# Substitutions in an antibody Fv against isomaltosyltransferase

The target was isomaltosyltransferase (ctsY) from *Sporosarcina globispora*.

Target sequence: VEYEAEFGVQSGVSTNTNHAGYTGTGFVDGFETLGDNVAFDVSVKAAGTYTMKVRYSSGAGNGSRAIYVNNTKVTDLALPQTTSWDTWGTATFSVSLSTGLNTVKVSYDGTSSLGINFDNIAIV

Starting heavy (HC) and light (LC) chains, each numbered sequentially: VH: QVQLQESGPGLVKPSETLSLTCTVSGFSITSYYVHWVRQAPGKGLEWLGVIWTSGRTDYNTPFTSRLTISVDTSKNQFSLKLSSVTAADTAVYYCAREWYAYSYGPFDYWGQGTLVTVSS VL: EIVLTQSPDFQSVTPKEKVTITCRASQSIGSNIHWYQQKPDQSPKLLIKRASQSISGIPSRFSGSGSGTDFTLTINSLEAEDAATYYCHQSYKWPLTFGQGTKLEIK

Co-folded model of the target and the binder:
Amino acid sequence: VEYEAEFGVQSGVSTNTNHAGYTGTGFVDGFETLGDNVAFDVSVKAAGTYTMKVRYSSGAGNGSRAIYVNNTKVTDLALPQTTSWDTWGTATFSVSLSTGLNTVKVSYDGTSSLGINFDNIAIV
Amino acid sequence: QVQLQESGPGLVKPSETLSLTCTVSGFSITSYYVHWVRQAPGKGLEWLGVIWTSGRTDYNTPFTSRLTISVDTSKNQFSLKLSSVTAADTAVYYCAREWYAYSYGPFDYWGQGTLVTVSS
Amino acid sequence: EIVLTQSPDFQSVTPKEKVTITCRASQSIGSNIHWYQQKPDQSPKLLIKRASQSISGIPSRFSGSGSGTDFTLTINSLEAEDAATYYCHQSYKWPLTFGQGTKLEIK
Repeated sequence: VEYEAEFGVQSGVSTNTNHAGYTGTGFVDGFETLGDNVAFDVSVKAAGTYTMKVRYSSGAGNGSRAIYVNNTKVTDLALPQTTSWDTWGTATFSVSLSTGLNTVKVSYDGTSSLGINFDNIAIV
Repeated sequence: QVQLQESGPGLVKPSETLSLTCTVSGFSITSYYVHWVRQAPGKGLEWLGVIWTSGRTDYNTPFTSRLTISVDTSKNQFSLKLSSVTAADTAVYYCAREWYAYSYGPFDYWGQGTLVTVSS
Repeated sequence: EIVLTQSPDFQSVTPKEKVTITCRASQSIGSNIHWYQQKPDQSPKLLIKRASQSISGIPSRFSGSGSGTDFTLTINSLEAEDAATYYCHQSYKWPLTFGQGTKLEIK
């Protein structure tokens, strides 16, 4: 299931369209203040380990964003440099989710780096 | 606080290479992007290019064959070289900092600028 | 490349008046426009980002509006120190471009 960043709950960030190749109607930028994030309501039928995919662009260099599940930080996800700002990468990691509703956040916190353009997440 | 300072020769002969340095302080060069912009006397602003934190560069199309932007992180210095100059390259040259949260975004701090005159 | 056309090129203004400067983009750029003030013999200074977002330390008399192709910088109750040239700047598409400038002088 794919969740577009521009339709997530945005805190301190905004939707933009100034680079090509995003899915949906845009992507999110503006991660400038600690705690800026996009949150998604992710519902799963069974507790377990899922693969989370983050689609992003990082044309300036290797970046990172913190991932929170139900207000607990679960990783600092590396977002390797993309060849340009019009090129999109996918970062993947394993995430534990509880039965039912989970709040998943992609956040800029004290361990995060660089500006990145955030397109979507997928839970598989 | 945040400062950017351009320096280099004020006079360059036609066909030679214009070489400038931008020395920065008050911010981490690994967290911001530095652009070069110029302004011919009495004219508007012209974007030249950018160097990203990875060292990768993007140049405005007319300058791709003549322009080199680089960084020396140990000296907090960015450099601009423009080869094969003509009188049309006479301008005030600025380095400017891009707000890291955006790409492409606004330039929040600028150097004071340095005039380079191309003349025999 | 995206051309930004400002209007007017020049305006002679009286203190305390409301002044508007426009910037028109040759294609839709969303809100990816920024405004700068440049006083004689000085470097540009950022006034407004993303069409309408304020910048810390900039007087509240400066505001911006618009989206798509038509953008406006407004100076509400002009002060003498606002005599300068104003530029819009698009960050939507490479290469980055500036408007040709609008010069304000005080009567």

All structures and outcomes reported here were computed with a structural model and, although plausible, have not been confirmed by measurement.

## HC serine 54 to glutamate and alanine 101 to glycine

This pair was predicted to impair binding. In CDR-H2, HC Ser54 had hydrogen-bonded to the backbone of target Ala60 and to target Gln81; the longer glutamate kept only its hold on Gln81. In CDR-H3, HC Gly101 preserved a backbone hydrogen bond with target Gly30 but, lacking a methyl group, no longer packed against that residue or target Glu32. Neither substitution could be blamed alone.

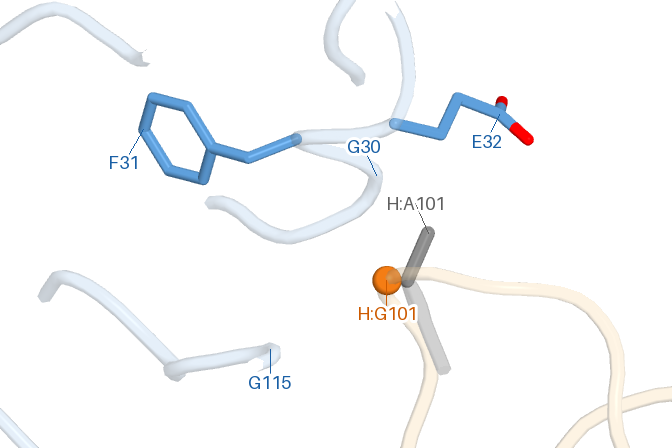
HC alanine 101 (gray) to glycine (orange), with target Gly30, Phe31, Glu32 and Gly115 in blue. The close-ups each come from a single predicted structure, whose polar contacts are dashed; the discussion ignores those that don't recur across predictions.

## HC serine 54 to threonine and alanine 101 to glycine

These substitutions were predicted to be neutral. HC Thr54 engaged target Gln81 and, unlike glutamate, retained the main-chain bond with target Ala60. Because both variants contained HC Gly101, the comparison implicated glutamate in the earlier decline, perhaps through its length or charge.

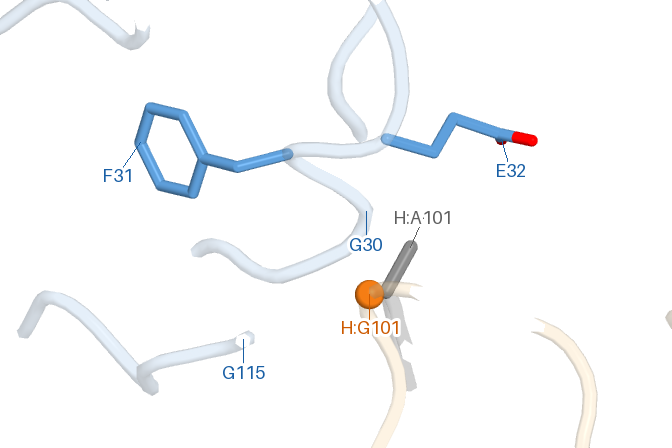
HC alanine 101 to glycine beside target Gly30 and Glu32.

## HC alanine 101 to glycine; LC asparagine 32 to aspartate and isoleucine 33 to leucine

Predicted binding was essentially unchanged, and the starting design remained the parent sequence. In CDR-L1, LC Asp32 kept the hydrogen bond to target Asn16, as a similarly sized acceptor could, but stopped packing against target Asn18. Neither side chain at LC position 33 made lasting contact with the target.

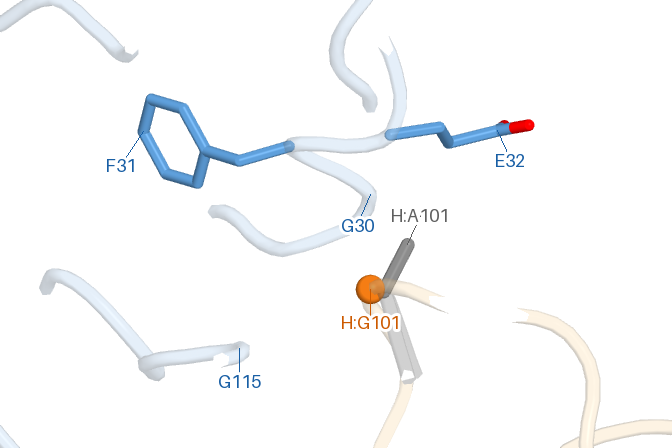
HC alanine 101 to glycine near target Gly30, Phe31 and Glu32.

## HC alanine 101 to glycine and serine 103 to alanine

This variant was predicted to improve binding and became the parent sequence. Without the hydroxyl, HC Ala103 could not hydrogen-bond to target Trp85, but it still rested against the ring and kept its backbone bond to target His19. Nearby, HC Tyr100 gained a bond to the backbone of target Leu114, and HC Tyr102 packed against target Glu32. Both gains had also appeared in the neutral variants, so they did not explain the improvement.

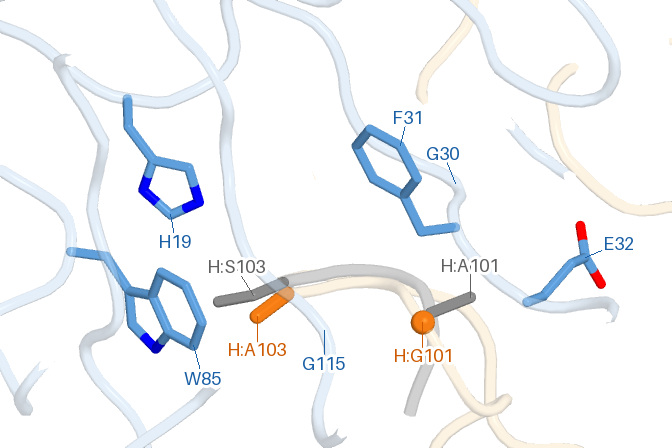
HC serine 103 to alanine and alanine 101 to glycine, with target His19, Gly30 and Trp85.

## HC serine 54 to tyrosine, tyrosine 102 to phenylalanine and tyrosine 104 to leucine; LC serine 91 to threonine

The combination was predicted to be strongly deleterious, and the complex could not be modelled reliably. It removed the HC Tyr102 hydroxyl, a likely partner for target Glu32, and the HC Tyr104 ring that lay against target His19. It also enlarged two serines that had bonded to target Ala60 (from HC) and Asn18 (from LC). Any of these changes might have been responsible.

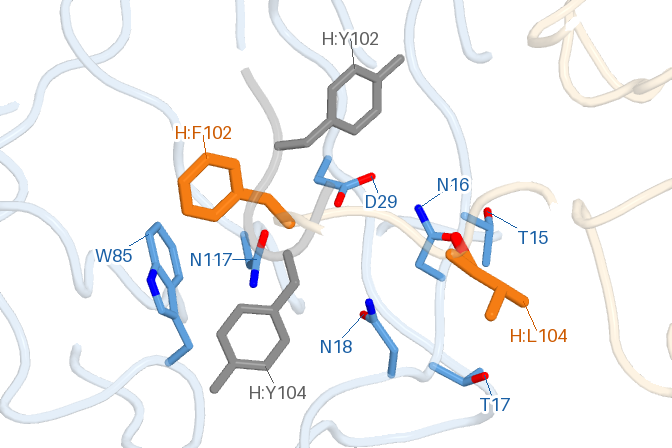
HC tyrosine 102 to phenylalanine and tyrosine 104 to leucine, with target Asn18, Asp29 and Trp85.

## HC threonine 30 to tyrosine and alanine 103 to serine

A large loss of binding was predicted, with no dependable binding geometry. HC Thr30, in CDR-H1, had only grazed target Leu114. Since HC Ser103 had been tolerated earlier, the bulky tyrosine was the likelier cause, although it was not tested alone.

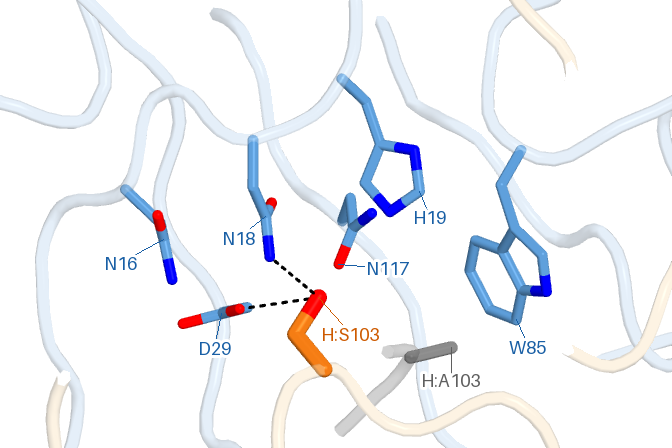
HC alanine 103 to serine, with target Asn18, His19 and Trp85.

## HC alanine 103 to serine and glycine 105 to alanine

These substitutions were predicted to impair binding severely, leaving the placement of the antibody uncertain. HC Gly105 had made no persistent target contact. Glycine permits backbone conformations that alanine disfavors, so it may have served to shape CDR-H3.

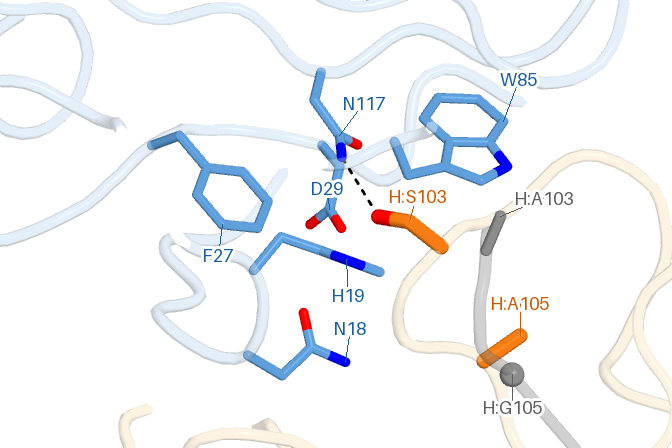
HC alanine 103 to serine and glycine 105 to alanine, with target His19, Phe27 and Trp85.

## HC tyrosine 33 to leucine, tryptophan 52 to isoleucine, tyrosine 102 to alanine and alanine 103 to threonine; LC arginine 50 to threonine

This set was predicted to be highly deleterious and yielded no credible complex. In the parent sequence, the three HC aromatics had together covered target Ala60, Trp85, Asp29, Gly30 and Glu32, while LC Arg50 formed a salt bridge with target Asp29. Smaller, uncharged residues probably could not replace these interactions, though individual effects were not separable.

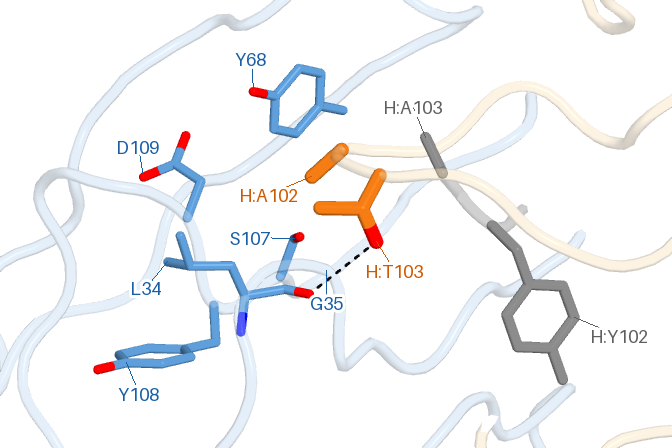
HC tyrosine 102 to alanine and alanine 103 to threonine, with the old binder superimposed on the new pose near target Leu34, Tyr68 and Tyr108.

## HC alanine 103 to serine; LC glycine 30 to serine and isoleucine 33 to leucine

The predicted effect was neutral, and the parent sequence was retained. HC Ser103 recovered its hydrogen bond to target Trp85, while LC Ser30 brushed target Thr17 and LC Tyr92 packed against it. These added contacts brought no evident advantage.

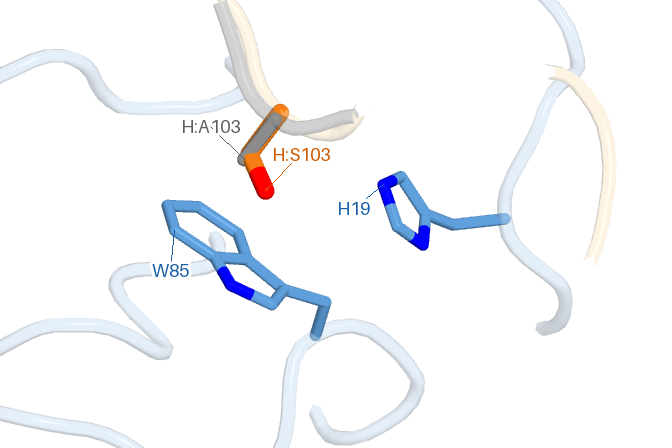
HC alanine 103 to serine beside target His19 and Trp85.

## HC glutamate 98 to histidine and alanine 103 to serine; LC isoleucine 33 to leucine, lysine 93 to serine and tryptophan 94 to arginine

Together these were predicted to be beneficial, and all were carried forward. LC Arg94, in CDR-L3, formed a salt bridge with target Asp86 where tryptophan had made no stable contact, and framework LC Lys49 paired with target Glu32. HC Ser103 bonded to target Asn18 and His19, while the HC Tyr104 backbone released both. The other substituted positions had no lasting target contacts. A better charge match with the acidic target residues was a plausible but unisolated cause.

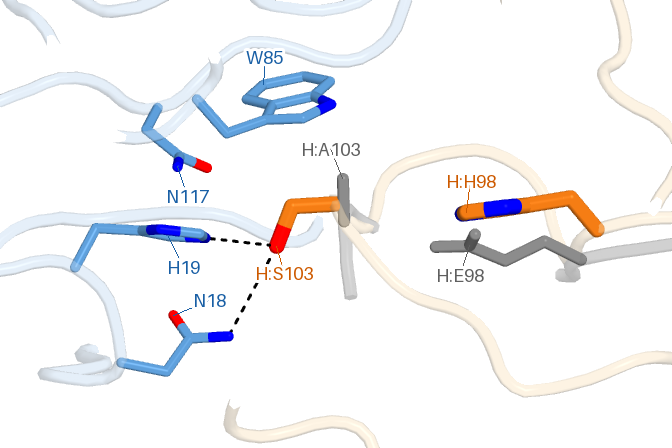
HC alanine 103 to serine and glutamate 98 to histidine, with target Asn18, His19 and Trp85.

## HC arginine 56 to glutamine and histidine 98 to glutamine; LC asparagine 32 to aspartate and serine 93 to arginine

This variant was predicted to improve binding greatly and replaced the parent sequence. In CDR-H2, HC Gln56 exchanged the arginine's contacts with target Gly59 and Ser84 for hydrogen bonds to target Gln81 and the Thr83 backbone. LC Asp32 still bonded to target Asn16, and LC Tyr92 gained contacts with target Thr17 and Asn18, although HC Ser103 and LC Ser91 lost their bonds to the latter. Neither HC Gln98 nor LC Arg93 consistently touched the target.

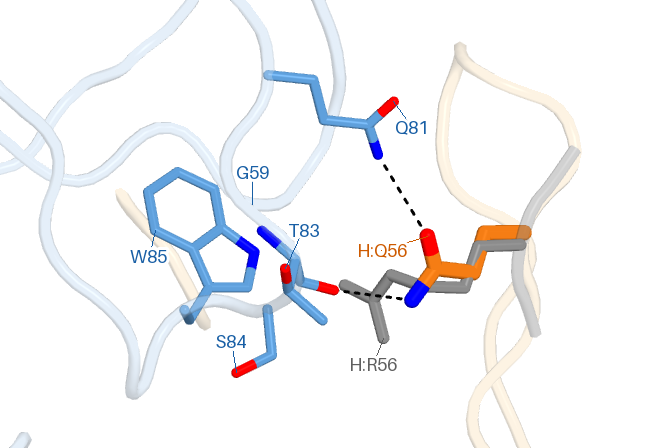
HC arginine 56 to glutamine among target Gly59, Gln81, Thr83 and Ser84.

## HC serine 54 to threonine

On its own, this substitution was predicted to be deleterious and was not kept. Threonine engaged target Gln81 but lost all hydrogen bonding to target Ala60, including the main-chain bond preserved in the earlier threonine variant. HC Gly101 also lost its bond with target Gly30. The added methyl group may have displaced CDR-H2 in this background.

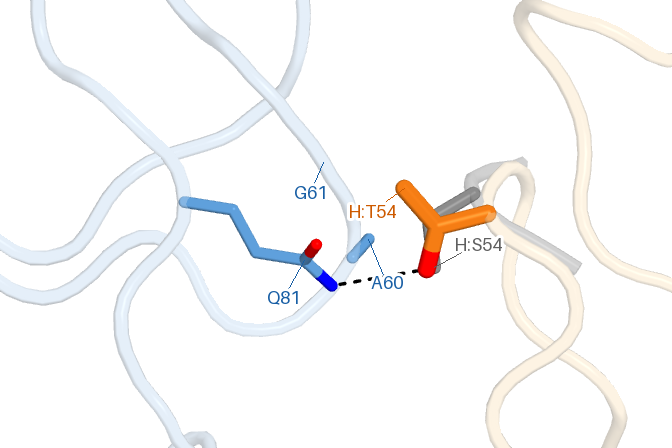
HC serine 54 to threonine beside target Ala60, Gly61 and Gln81.

## HC glutamine 56 to arginine; LC arginine 93 to serine

These reversions were predicted to be neutral, so the parent sequence stood. HC Arg56 returned to target Gly59 and Ser84, suggesting that either polar side chain suited this surface, and LC Ser93 made no regular contact. The earlier large gain therefore probably owed more to HC Gln98, LC Asp32 or both, for reasons the contacts did not reveal.

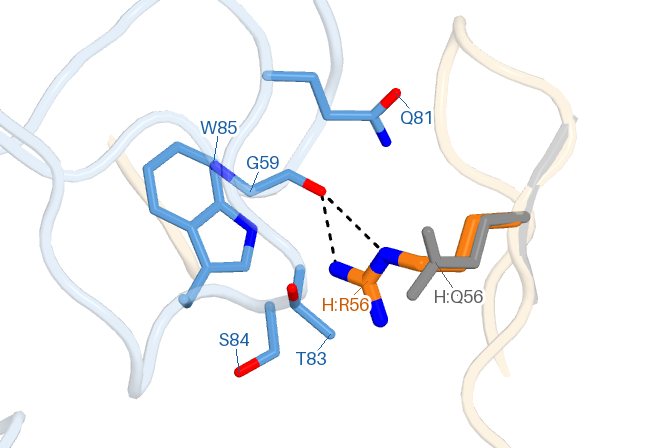
HC glutamine 56 to arginine among target Gly59, Gln81, Thr83 and Ser84.

## LC aspartate 32 to glutamate

Lengthening this side chain was predicted to leave binding about the same, and the substitution was not adopted. LC Glu32 maintained the bond to target Asn16 but approached the similarly charged target Asp29, and LC Lys49 lost its salt bridge with target Glu32. Neither change carried an evident cost.

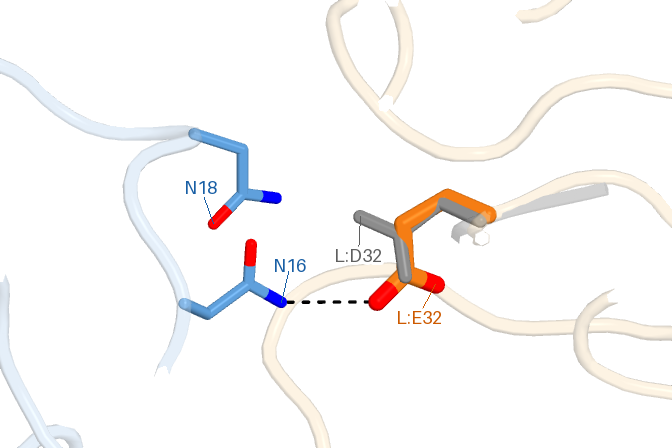
LC aspartate 32 to glutamate beside target Asn16 and Asn18.

## The final design and what the predictions favored

The best design was: VH: QVQLQESGPGLVKPSETLSLTCTVSGFSITSYYVHWVRQAPGKGLEWLGVIWTSGQTDYNTPFTSRLTISVDTSKNQFSLKLSSVTAADTAVYYCARQWYGYSYGPFDYWGQGTLVTVSS VL: EIVLTQSPDFQSVTPKEKVTITCRASQSIGSDLHWYQQKPDQSPKLLIKRASQSISGIPSRFSGSGSGTDFTLTINSLEAEDAATYYCHQSYRRPLTFGQGTKLEIK

It carried HC Gln56, Gln98 and Gly101 with LC Asp32, Leu33, Arg93 and Arg94, and was predicted to bind far better than the starting design. Its interface was modelled with confidence, although the LC Arg94 salt bridge was no longer among its contacts.

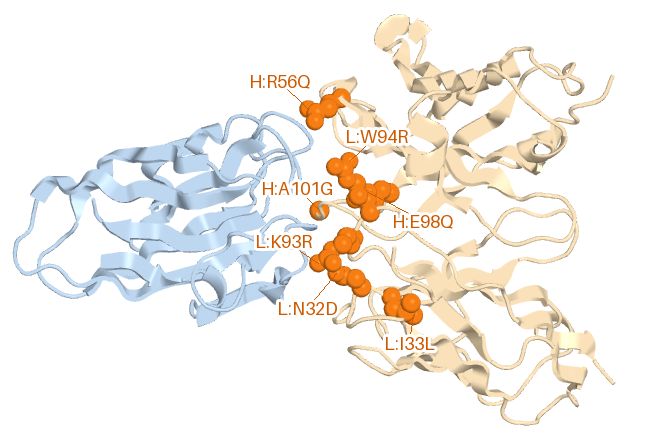
The final complex, with the target pale blue, the binder pale orange and side chains differing from the start as orange spheres.

The predictions favored an interface carried by HC aromatics: Tyr33 and Trp52 against target Ala60, Trp99, Tyr100 and Tyr102 around target Glu32, and Tyr104 against target His19. Between them, small HC residues were preferred: serine at 54 to bond with the target backbone, glycine at 101, serine or alanine at 103 against target Trp85, and probably glycine at 105. HC position 56 accepted glutamine or arginine, and both variants that changed HC position 98 to a non-acidic polar residue improved, though alongside other substitutions. The LC supplied a hydrogen-bond acceptor at 32 for target Asn16, Lys49 for target Glu32, and Tyr92 for target Thr17 and Asn18.

The predictions argued against enlarging HC Ser54, against removing several interface aromatics at once and, less directly, against adding bulk at HC positions 30 and 105.